# Mutational series of an antibody Fv against Paracoccus SoxS

Target, the SoxS protein of Paracoccus (residues unprefixed): MAAAMMPGAVQAGQTGLNWNRQSLRLMMVSEAGCEFCRAWRAQIAPGFDRSRPGVAAPLFEVDMNGPYPDGLALAGRPRVTPSFILLDRGVETGRIEGYVGARDFYPVLERMMTRAGAAVPRMGA

Starting Fv (heavy chain H:, light chain L:, each numbered sequentially): VH: QITLKESGPTLVKPTQTLTLTCTFSGFLFATSPSGASWIRQPPGKALEWLALILYTGKDKNNPSLKSRLTVTKDTSKNQVVLTMTNMDPVDTATYYCARQGFIGRFDYWGQGTLVTVSS VL: DIQMTQSPSSLSTSVGDRVTITCRASQGISKHLAWYQQKPGKAPKLLIYEASTLQSGVASRFSGSGSGTDFTFTISSLQPEDVATYFCQQDDELPFTFGQGTKLEIK

Modelled complex:
Amino acid sequence: MAAAMMPGAVQAGQTGLNWNRQSLRLMMVSEAGCEFCRAWRAQIAPGFDRSRPGVAAPLFEVDMNGPYPDGLALAGRPRVTPSFILLDRGVETGRIEGYVGARDFYPVLERMMTRAGAAVPRMGA
Amino acid sequence: QITLKESGPTLVKPTQTLTLTCTFSGFLFATSPSGASWIRQPPGKALEWLALILYTGKDKNNPSLKSRLTVTKDTSKNQVVLTMTNMDPVDTATYYCARQGFIGRFDYWGQGTLVTVSS
Amino acid sequence: DIQMTQSPSSLSTSVGDRVTITCRASQGISKHLAWYQQKPGKAPKLLIYEASTLQSGVASRFSGSGSGTDFTFTISSLQPEDVATYFCQQDDELPFTFGQGTKLEIK
């Protein structure tokens, strides 16, 4: 059997992220055996890095049980997989709990990103 | 040296609205990967978490008090503000603000301010 | 809400004694538990987080252990300055909740 490709799993997963280069990041929280994570990887991951949201907020993946990269501040411990947490320099601006499906993923994400643009303080000079 | 200081009224009448301000020194709330919480302690009782706010404006409050609480930030003043409506004598407590890191984990606390609710 | 129950509620013992305080969560919280010290008239001070990790600047006589629902806080040799109330706190899920405290006194 030809090896099944693991779409998206490696594309964004990194430790030690450099917040100075890209202020917005999308953290995908996953776990082993997560059926909806697998659906997202099949349906969204192949094109995400080239999408407008993906360029604006590059994705990385963490396991729900950790380890989480240093420098995060979250409003609460993630409990739903997948969860997509929009980070501004490591600080949560919003999250999407669960995978809403291929039709709605980008519309929901883009609304969250728009709200984040209004909510994040302007950086000082 | 990181410090937090609560300020506001110490005596409030029943039904009035309480507004407390937490002022940070030794770090900038706007540029730190952190959040702030409000926590109260009734005399002789356990601490009760009230609400949090991250520098991004993302907030959460205790569901048992959700309709009464508003937490906001004023990053230009390096402050976080708690507003609590419809005060009652059972709300008499020492009110603390505390810094949190990743999640929970309150590593720096203000000295607290006792708020008494009585006629 | 996750209820945190401490035992004992108060304890009187001698300088140099080993002190053990327990905390039980009403559901599994992994290791997401912190211990605080509160002296009279003062704010709580974080001693231990993630069940067993000592906060920077905290004396090594303090320690913690446990996971799941049962947690233990230990002072290996009680000192006079350790007179305080001690609280556990879970940060597993919102709302964050605290134990009722254990008041520690010296005989």
């Amino acid at each position: 059997m030809a090896a099944a490709m693991m779409p998206g799993a490696v594309q964004a997963g990194q430790t030690g992220l450099n917040w100075n280069r890209q202020s917005l990041r999308l953290m995908m929280v996953s776990e082993a055996g997560c059926e909806f994570c697998r659906a997202w990887r099949a349906q969204i991951a192949p094109g995400f890095d080239r999408s407008r949201p993906g360029v604006a907020a590059p994705l990385f993946e963490v396991d729900m049980n950790g380890p989480y990269p240093d420098g995060l501040a979250l409003a609460g411990r993630p409990r739903v997989t997948p969860s997509f947490i929009l980070l501004d320099r490591g600080v949560e601006t919003g999250r999407i709990e669960g995978y809403v499906g291929a039709r709605d993923f980008y519309p929901v994400l883009e609304r969250m990103m728009t709200r984040a643009g209004a909510a994040v303080p302007r950086m000082g000079a | 040296q990181i410090t937090l200081k609560e300020s506001g009224p110490t005596l409030v009448k029943p039904t009035q609205t309480l507004t407390l301000t937490c002022t940070f020194s030794g770090f900038l709330f706007a540029t730190s990967p952190s959040g702030a919480s409000w926590i109260r302690q009734p005399p002789g009782k356990a601490l009760e978490w009230l609400a949090l706010i991250l520098y991004t404006g993302k907030d959460k409050n205790n569901p048992s008090l959700k309709s009464r609480l508003t937490v906001t930030k004023d990053t230009s003043k390096n402050q976080v503000v708690l507003t609590m409506t419809n005060m009652d004598p059972v709300d008499t407590a020492t009110y603390y603000c505390a810094r949190q890191g990743f999640i929970g984990r309150f590593d720096y606390w203000g000295q607290g301010t006792l708020v008494t609710v009585s006629s | 809400d996750i209820q945190m129950t401490q035992s004992p509620s108060s304890l009187s013992t001698s300088v140099g004694d080993r002190v053990t305080i327990t905390c039980r969560a009403s559901q599994g919280i992994s290791k997401h538990l912190a211990w605080y010290q509160q002296k009279p008239g003062k704010a709580p001070k974080l001693l231990i987080y993630e069940a067993s990790t000592l906060q920077s600047g905290v004396a090594s006589r303090f320690s913690g252990s446990g996971s799941g629902t049962d947690f233990t806080f230990t002072i290996s040799s009680l000192q006079p300055e350790d007179v305080a109330t001690y609280f556990c706190q879970q940060d597993d899920e919102l709302p964050f909740t605290f134990g009722q405290g254990t008041k520690l006194e010296i005989k």

All structures and outcomes below were predicted computationally, and none was measured.

## Round 1: H:T56K and L:D92Y

Together, H:T56K and L:D92Y probably impaired binding severely, according to the prediction, and the starting Fv remained the working design. H:Thr56 had rested against the target strand Val91–Thr93 and hydrogen-bonded to the Glu92 backbone, while L:Asp92 had formed a salt bridge with target Arg79. The variant could not be placed reliably. Losing either the hydroxyl or the negative charge may have been responsible.

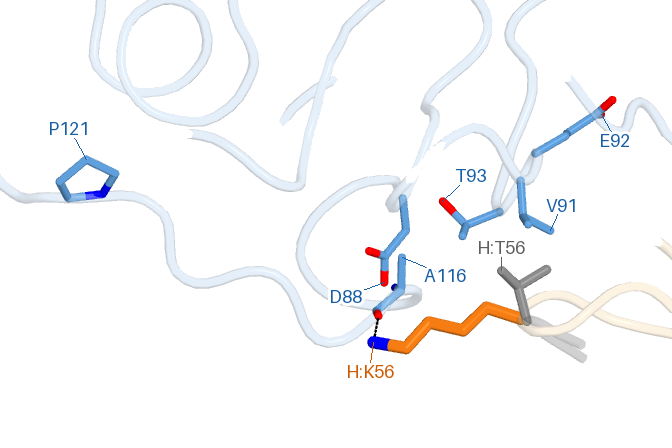
H:T56K near target Val91, Glu92 and Thr93, with the old side chain in gray, the new one in orange and target residues in blue. Here and below, any dashes link polar atoms that lie close in one sampled model; a bond that most other predictions lack is treated as absent in the text.

## Round 2: H:L52K

The H:L52K mutation compromised predicted affinity for the target and was not kept. In CDR-H2, H:Leu52 had lain against Ala75, whereas the lysine variant had no well-defined binding mode. An alanine methyl group cannot compensate a charge, so this site plausibly suited a nonpolar side chain better.

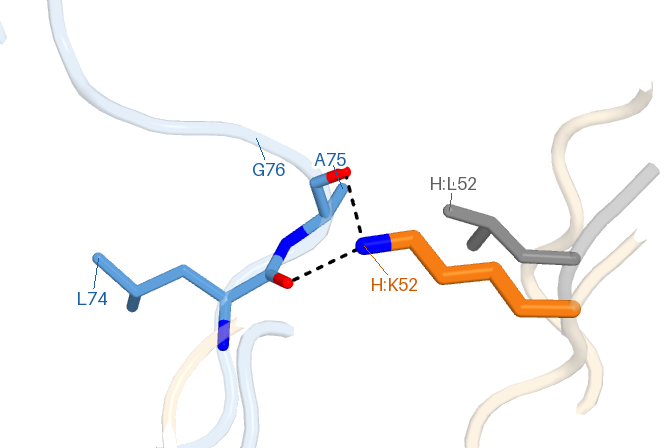
H:L52K beside target Leu74, Ala75 and Gly76.

## Round 3: H:Y55N

For H:Y55N, the predicted consequence for complex formation was a large gain, and the variant became the working design. H:Tyr55 of CDR-H2 had hydrogen-bonded to Asp88 and Arg89 and leaned on Arg89 and Val91. Asparagine kept only the Val91 contact, and the backbone hydrogen bond from L:Asp92 to Arg79 also disappeared. These losses did not explain the gain, though the bulky ring may have hindered the seating of the loop.

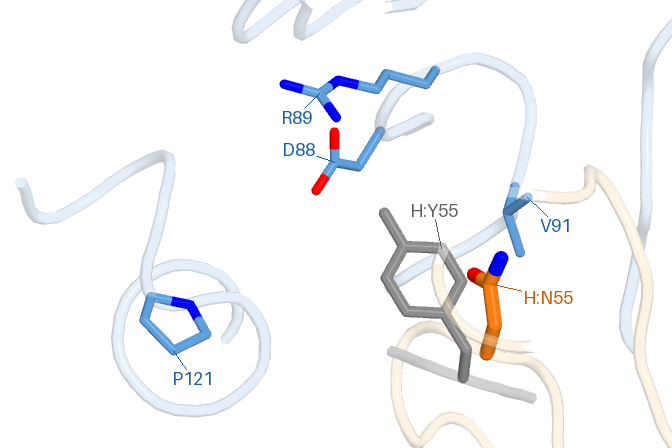
H:Y55N with target Asp88, Arg89 and Val91.

## Round 4: H:N55V and H:I103M

With H:N55V and H:I103M made, binding was expected to be poorer, and neither was retained. Valine touched Val91 as asparagine had, and the CDR-H3 methionine met Leu74, Gly76 and Arg77 as isoleucine had. The unchanged partners gave no explanation for the decline and no reason to blame one mutation over the other.

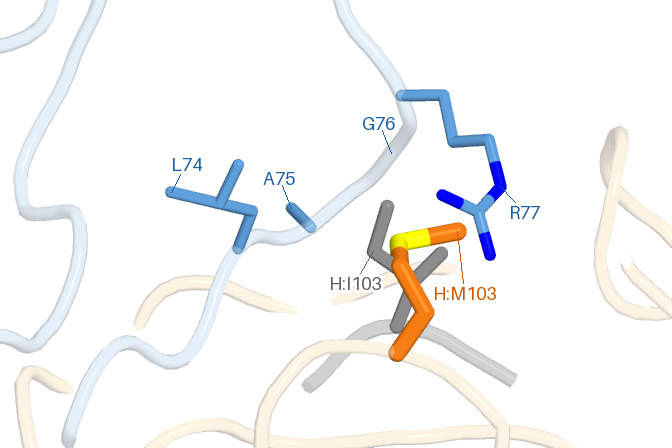
H:I103M against the target loop from Leu74 to Arg77.

## Round 5: H:L54Y and H:F102W

In silico, the affinity of the H:L54Y/H:F102W variant declined sharply relative to the working design, which stayed in place. H:Leu54 had spanned the target's loop (Leu74, Ala75) and strand (Val91, Glu92). H:Phe102 of CDR-H3 had nestled against Tyr68 and Leu72, with a main-chain hydrogen bond to Leu74. No dependable complex emerged for the variant. Both replacements were larger, so crowding at either site was a reasonable inference.

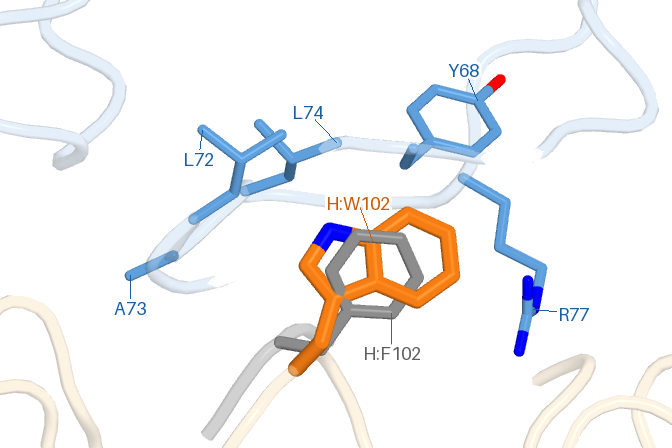
H:F102W among target Tyr68, Leu72 and Leu74.

## Round 6: H:P33G

What H:P33G produced was weaker predicted binding, so the proline stayed. H:Pro33 of CDR-H1 had sat against Gly71, whereas glycine only grazed Ala73 and Val91. The L:Asp92 backbone regained its hydrogen bond to Arg79. Removing the proline ring probably cost both packing and loop rigidity, outweighing that bond.

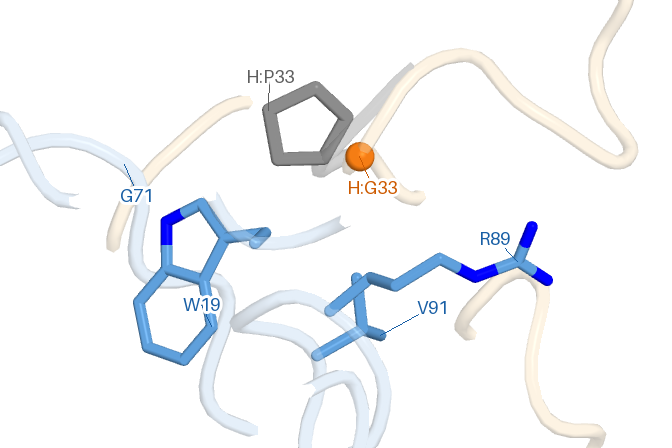
H:P33G with target Gly71, Arg89 and Val91.

## Round 7: H:F102I and L:H32E

As modelled, H:F102I with L:H32E probably impaired binding greatly, and the pair was discarded. H:Phe102 had covered Tyr68 and Leu72, and L:His32 of CDR-L1 had lain against Arg77 and hydrogen-bonded to it. The variant's position on the target was uncertain. Glutamate can in principle pair with arginine, but L:Glu50 and L:Asp91 already did so. Excess negative charge there, or the loss of either ring, could have contributed.

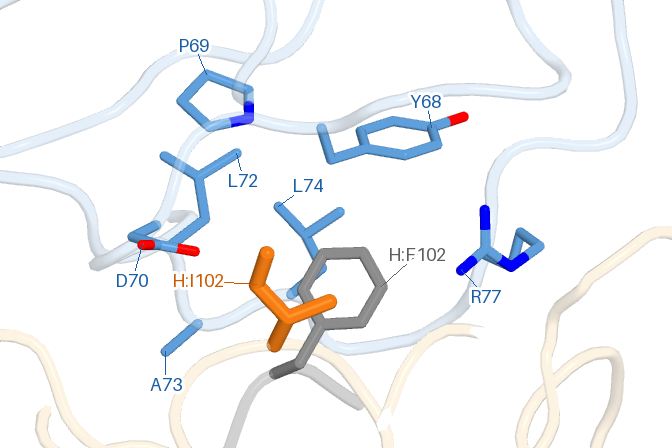
H:F102I near target Tyr68, Leu72, Leu74 and Arg77.

## Round 8: L:D91E

The L:D91E mutation left computed affinity about the same and was not adopted. L:Asp91 of CDR-L3 had held Arg77 through a salt bridge and a backbone hydrogen bond, and glutamate preserved only the latter. This salt bridge therefore seemed dispensable when the charge was conserved, perhaps because L:Glu50 also paired with Arg77.

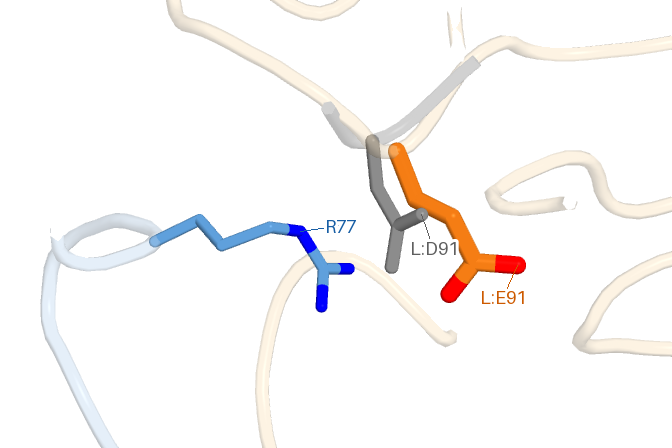
L:D91E beside target Arg77.

## Round 9: L:D92E

L:D92E made no appreciable difference to predicted complex formation, and the working design kept its aspartate. Glutamate maintained the salt bridge to Arg79 and added packing and a backbone hydrogen bond to that residue. Neighbouring L:Glu93 gained a salt bridge to it as well. The extra contacts brought no evident benefit, possibly because ordering longer side chains and stripping them of water offset their value.

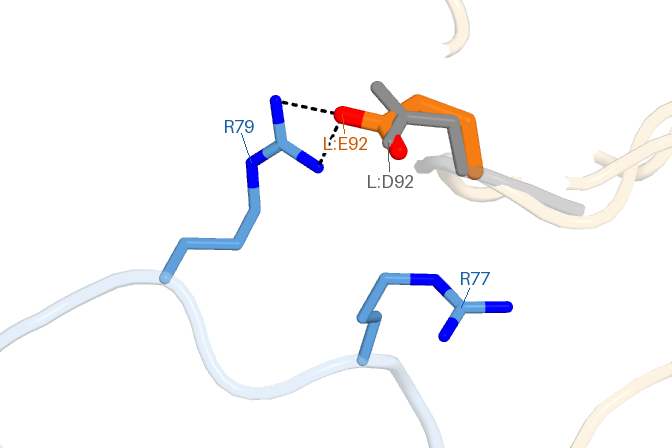
L:D92E with target Arg77 and Arg79.

## Round 10: H:P33G and L:D92E

When H:P33G and L:D92E were combined, binding was expected to be much poorer, and both were set aside. Glycine traded the proline's firm contact with Gly71 for glancing ones with Gly71, Ala73, Arg89 and Val91. L:Glu92 and L:Glu93 each formed a salt bridge with Arg79. Rounds 6 and 9 pointed to glycine as the likelier liability, but the contacts did not show why the pair fared worse than glycine alone.

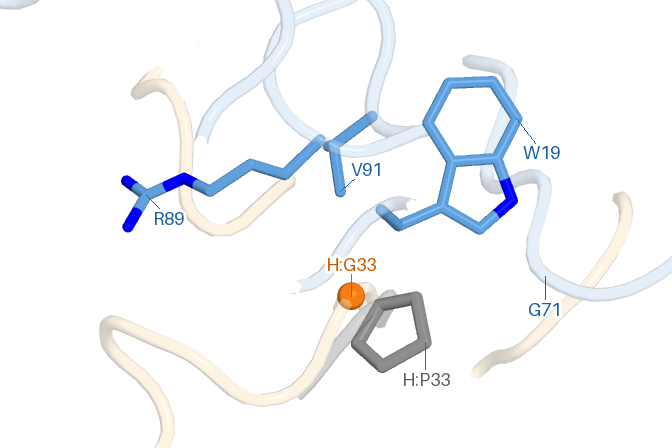
H:P33G in the double mutant, with target Gly71, Arg89 and Val91.

## Round 11: H:L54D and H:F102Q

In silico, the affinity of the H:L54D/H:F102Q variant fell far below that of the working design, and it was dropped. H:Leu54 had contacted Leu74, Ala75, Val91 and Glu92, and H:Phe102 had contacted Tyr68 and Leu72. The variant yielded no trustworthy arrangement. Polar groups were presumably ill suited to this largely hydrophobic surface, and the aspartate may also have been repelled by Glu92.

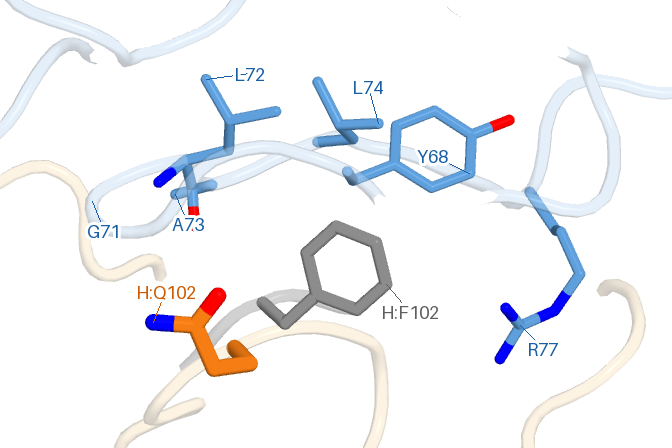
H:F102Q, with the variant laid onto the working design's pose, near target Tyr68, Leu72 and Leu74.

## Round 12: H:K58V

What H:K58V produced was tighter predicted binding, and it joined H:Y55N in the working design. H:Lys58 of CDR-H2 had stretched across Ala75, Glu92 and Thr93, without forming a salt bridge to the glutamate. Valine met only Thr93. The gain may have come from replacing a flexible, unpaired charge with a compact side chain that was cheaper to bury.

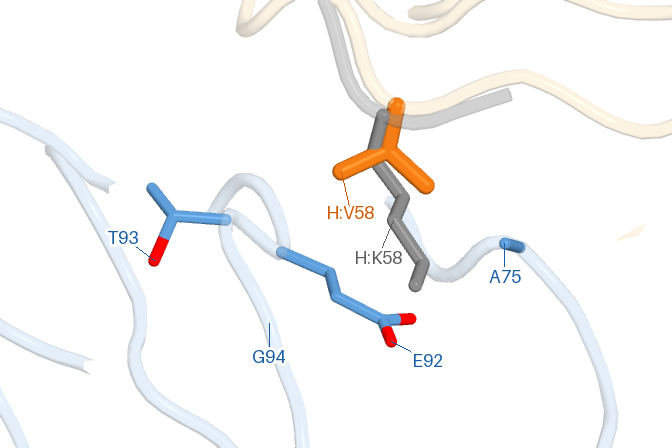
H:K58V with target Ala75, Glu92, Thr93 and Gly94.

## Round 13: H:L54A and H:T56A

By the prediction, H:L54A with H:T56A probably weakened binding drastically, and neither was carried forward. H:Leu54 had by then reached Ala73 in addition to its earlier partners, while H:Thr56 still lay along Val91–Thr93 and bonded to the Glu92 backbone. The variant's contacts could not be assigned with confidence. Alanines would remove much of this packing along with the threonine hydroxyl, although the share of each was unresolved.

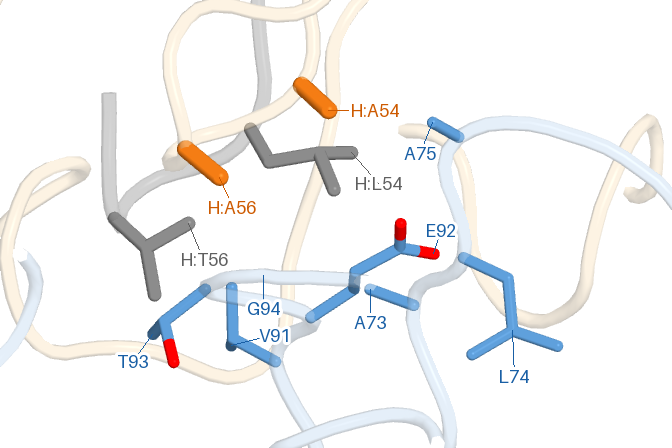
H:L54A and H:T56A facing target Ala73–Ala75 and Val91–Gly94.

## Round 14: H:N55W and H:T56D

The H:N55W and H:T56D mutations severely compromised modelled affinity and were rejected. Both original residues had touched Val91, with H:Thr56 also engaging Glu92 and Thr93. How the variant would sit remained unclear. Tryptophan restored aromatic bulk where removing tyrosine had helped, and aspartate would bring a negative charge near Glu92, so either could have been harmful.

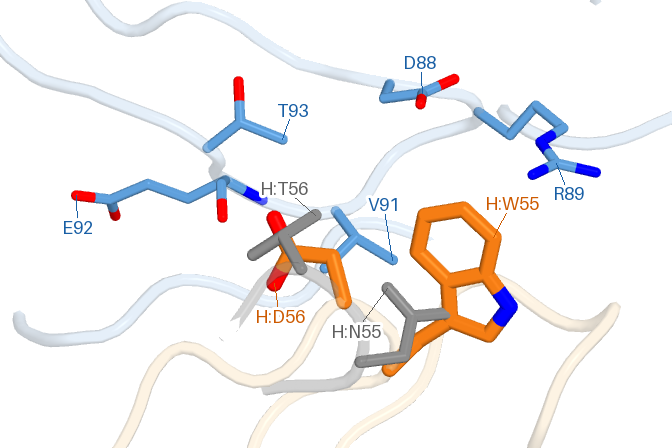
H:N55W and H:T56D with target Asp88, Arg89 and Val91–Thr93.

## Round 15: L:D92K

For L:D92K, the computed consequence for complex formation was a loss, and the aspartate was kept. In the working design, L:Asp92 had engaged Arg79 through a salt bridge and, once again, a backbone hydrogen bond. Lysine lost both and merely brushed Arg77. Since glutamate had been tolerated, charge appeared to matter more than length beside these arginines.

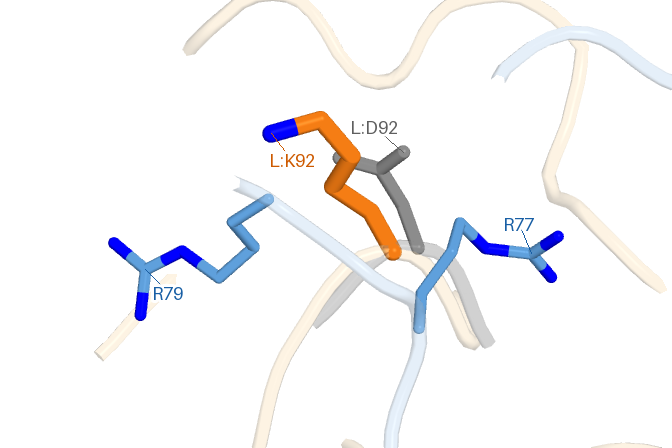
L:D92K near target Arg77 and Arg79.

## Round 16: H:S34V and H:N55P

Once H:S34V and H:N55P were made, binding was expected to be better, and both entered the working design. H:Ser34 of CDR-H1 had skimmed Ala73 and Val91, and valine skimmed only Ala73. Proline retained the asparagine's contact with Val91. The contacts did not account for the gain. Proline may have stiffened CDR-H2, or valine may have supported CDR-H1, but neither was tested alone.

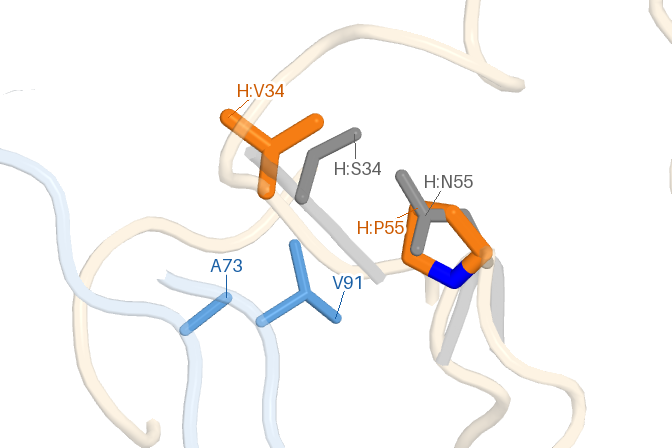
H:S34V and H:N55P with target Ala73 and Val91.

## Round 17: H:P33W and H:L54W

In silico, the affinity of the H:P33W/H:L54W variant dropped steeply, leaving the working design unchanged. H:Pro33 had abutted Gly71, and H:Leu54 had fitted against Ala73–Ala75, Val91 and Glu92. No convincing bound structure was obtained. An indole ring was probably too large for one or both sites.

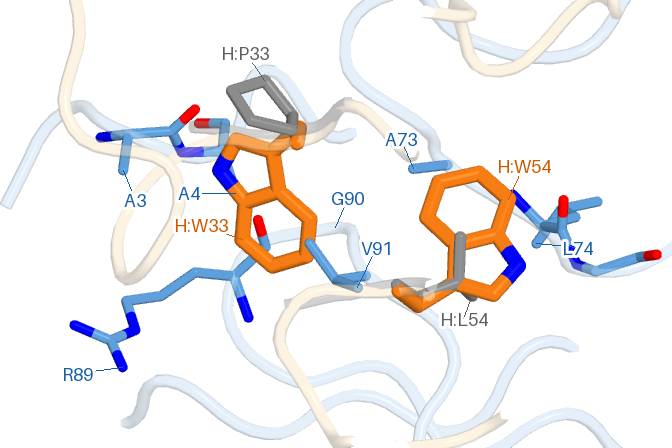
H:P33W and H:L54W, with the variant laid onto the working design's pose, near target Ala73–Ala75 and Arg89–Val91.

## Final design and target preferences

The best design was that of round 16, which differed from the start by H:S34V, H:Y55P (by way of asparagine) and H:K58V. It was predicted to bind far better than the starting Fv, and its interface was modelled with confidence.

Final sequence: VH: QITLKESGPTLVKPTQTLTLTCTFSGFLFATSPVGASWIRQPPGKALEWLALILPTGVDKNNPSLKSRLTVTKDTSKNQVVLTMTNMDPVDTATYYCARQGFIGRFDYWGQGTLVTVSS VL: DIQMTQSPSSLSTSVGDRVTITCRASQGISKHLAWYQQKPGKAPKLLIYEASTLQSGVASRFSGSGSGTDFTFTISSLQPEDVATYFCQQDDELPFTFGQGTKLEIK

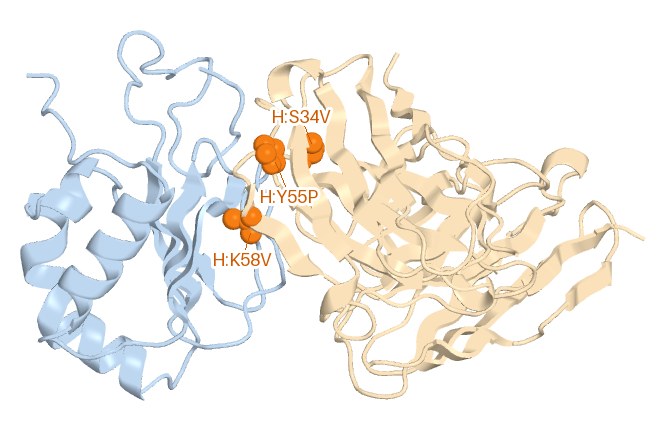
The whole final complex, with the target in pale blue, the binder in pale orange and the side chains that differ from the start as orange spheres.

The predictions favored well-fitted hydrophobic side chains against the target's Tyr68–Ala75 loop and Val91–Thr93 strand. H:Leu54 bridged the two, H:Leu52 met Ala75, and H:Thr56 added a hydrogen bond to the Glu92 backbone. H:Phe102 covered Tyr68 and Leu72 while its main chain paired with Leu72 and Leu74, and H:Ile103 lay against Leu74, Gly76 and Arg77. Of these positions, only H:52 was mutated alone, so support for the others came from paired mutations. Around this core, the favored residues were proline at H:33, valine over lysine at H:58, and asparagine over tyrosine at H:55, where proline did better still when accompanied by H:Val34.

On the light chain, the predictions favored acidic partners for the target's arginines. L:Glu50 and L:Asp91 joined L:His32 around Arg77, and L:Asp92 paired with Arg79, with either acid serving at L:91 or L:92. They disfavored lysine at H:52 or L:92, glycine at H:33, and every tested pair that enlarged, shortened or added polarity to H:Leu54 or H:Phe102, or replaced H:Thr56. Additional polar contacts alone were a poor guide to predicted affinity.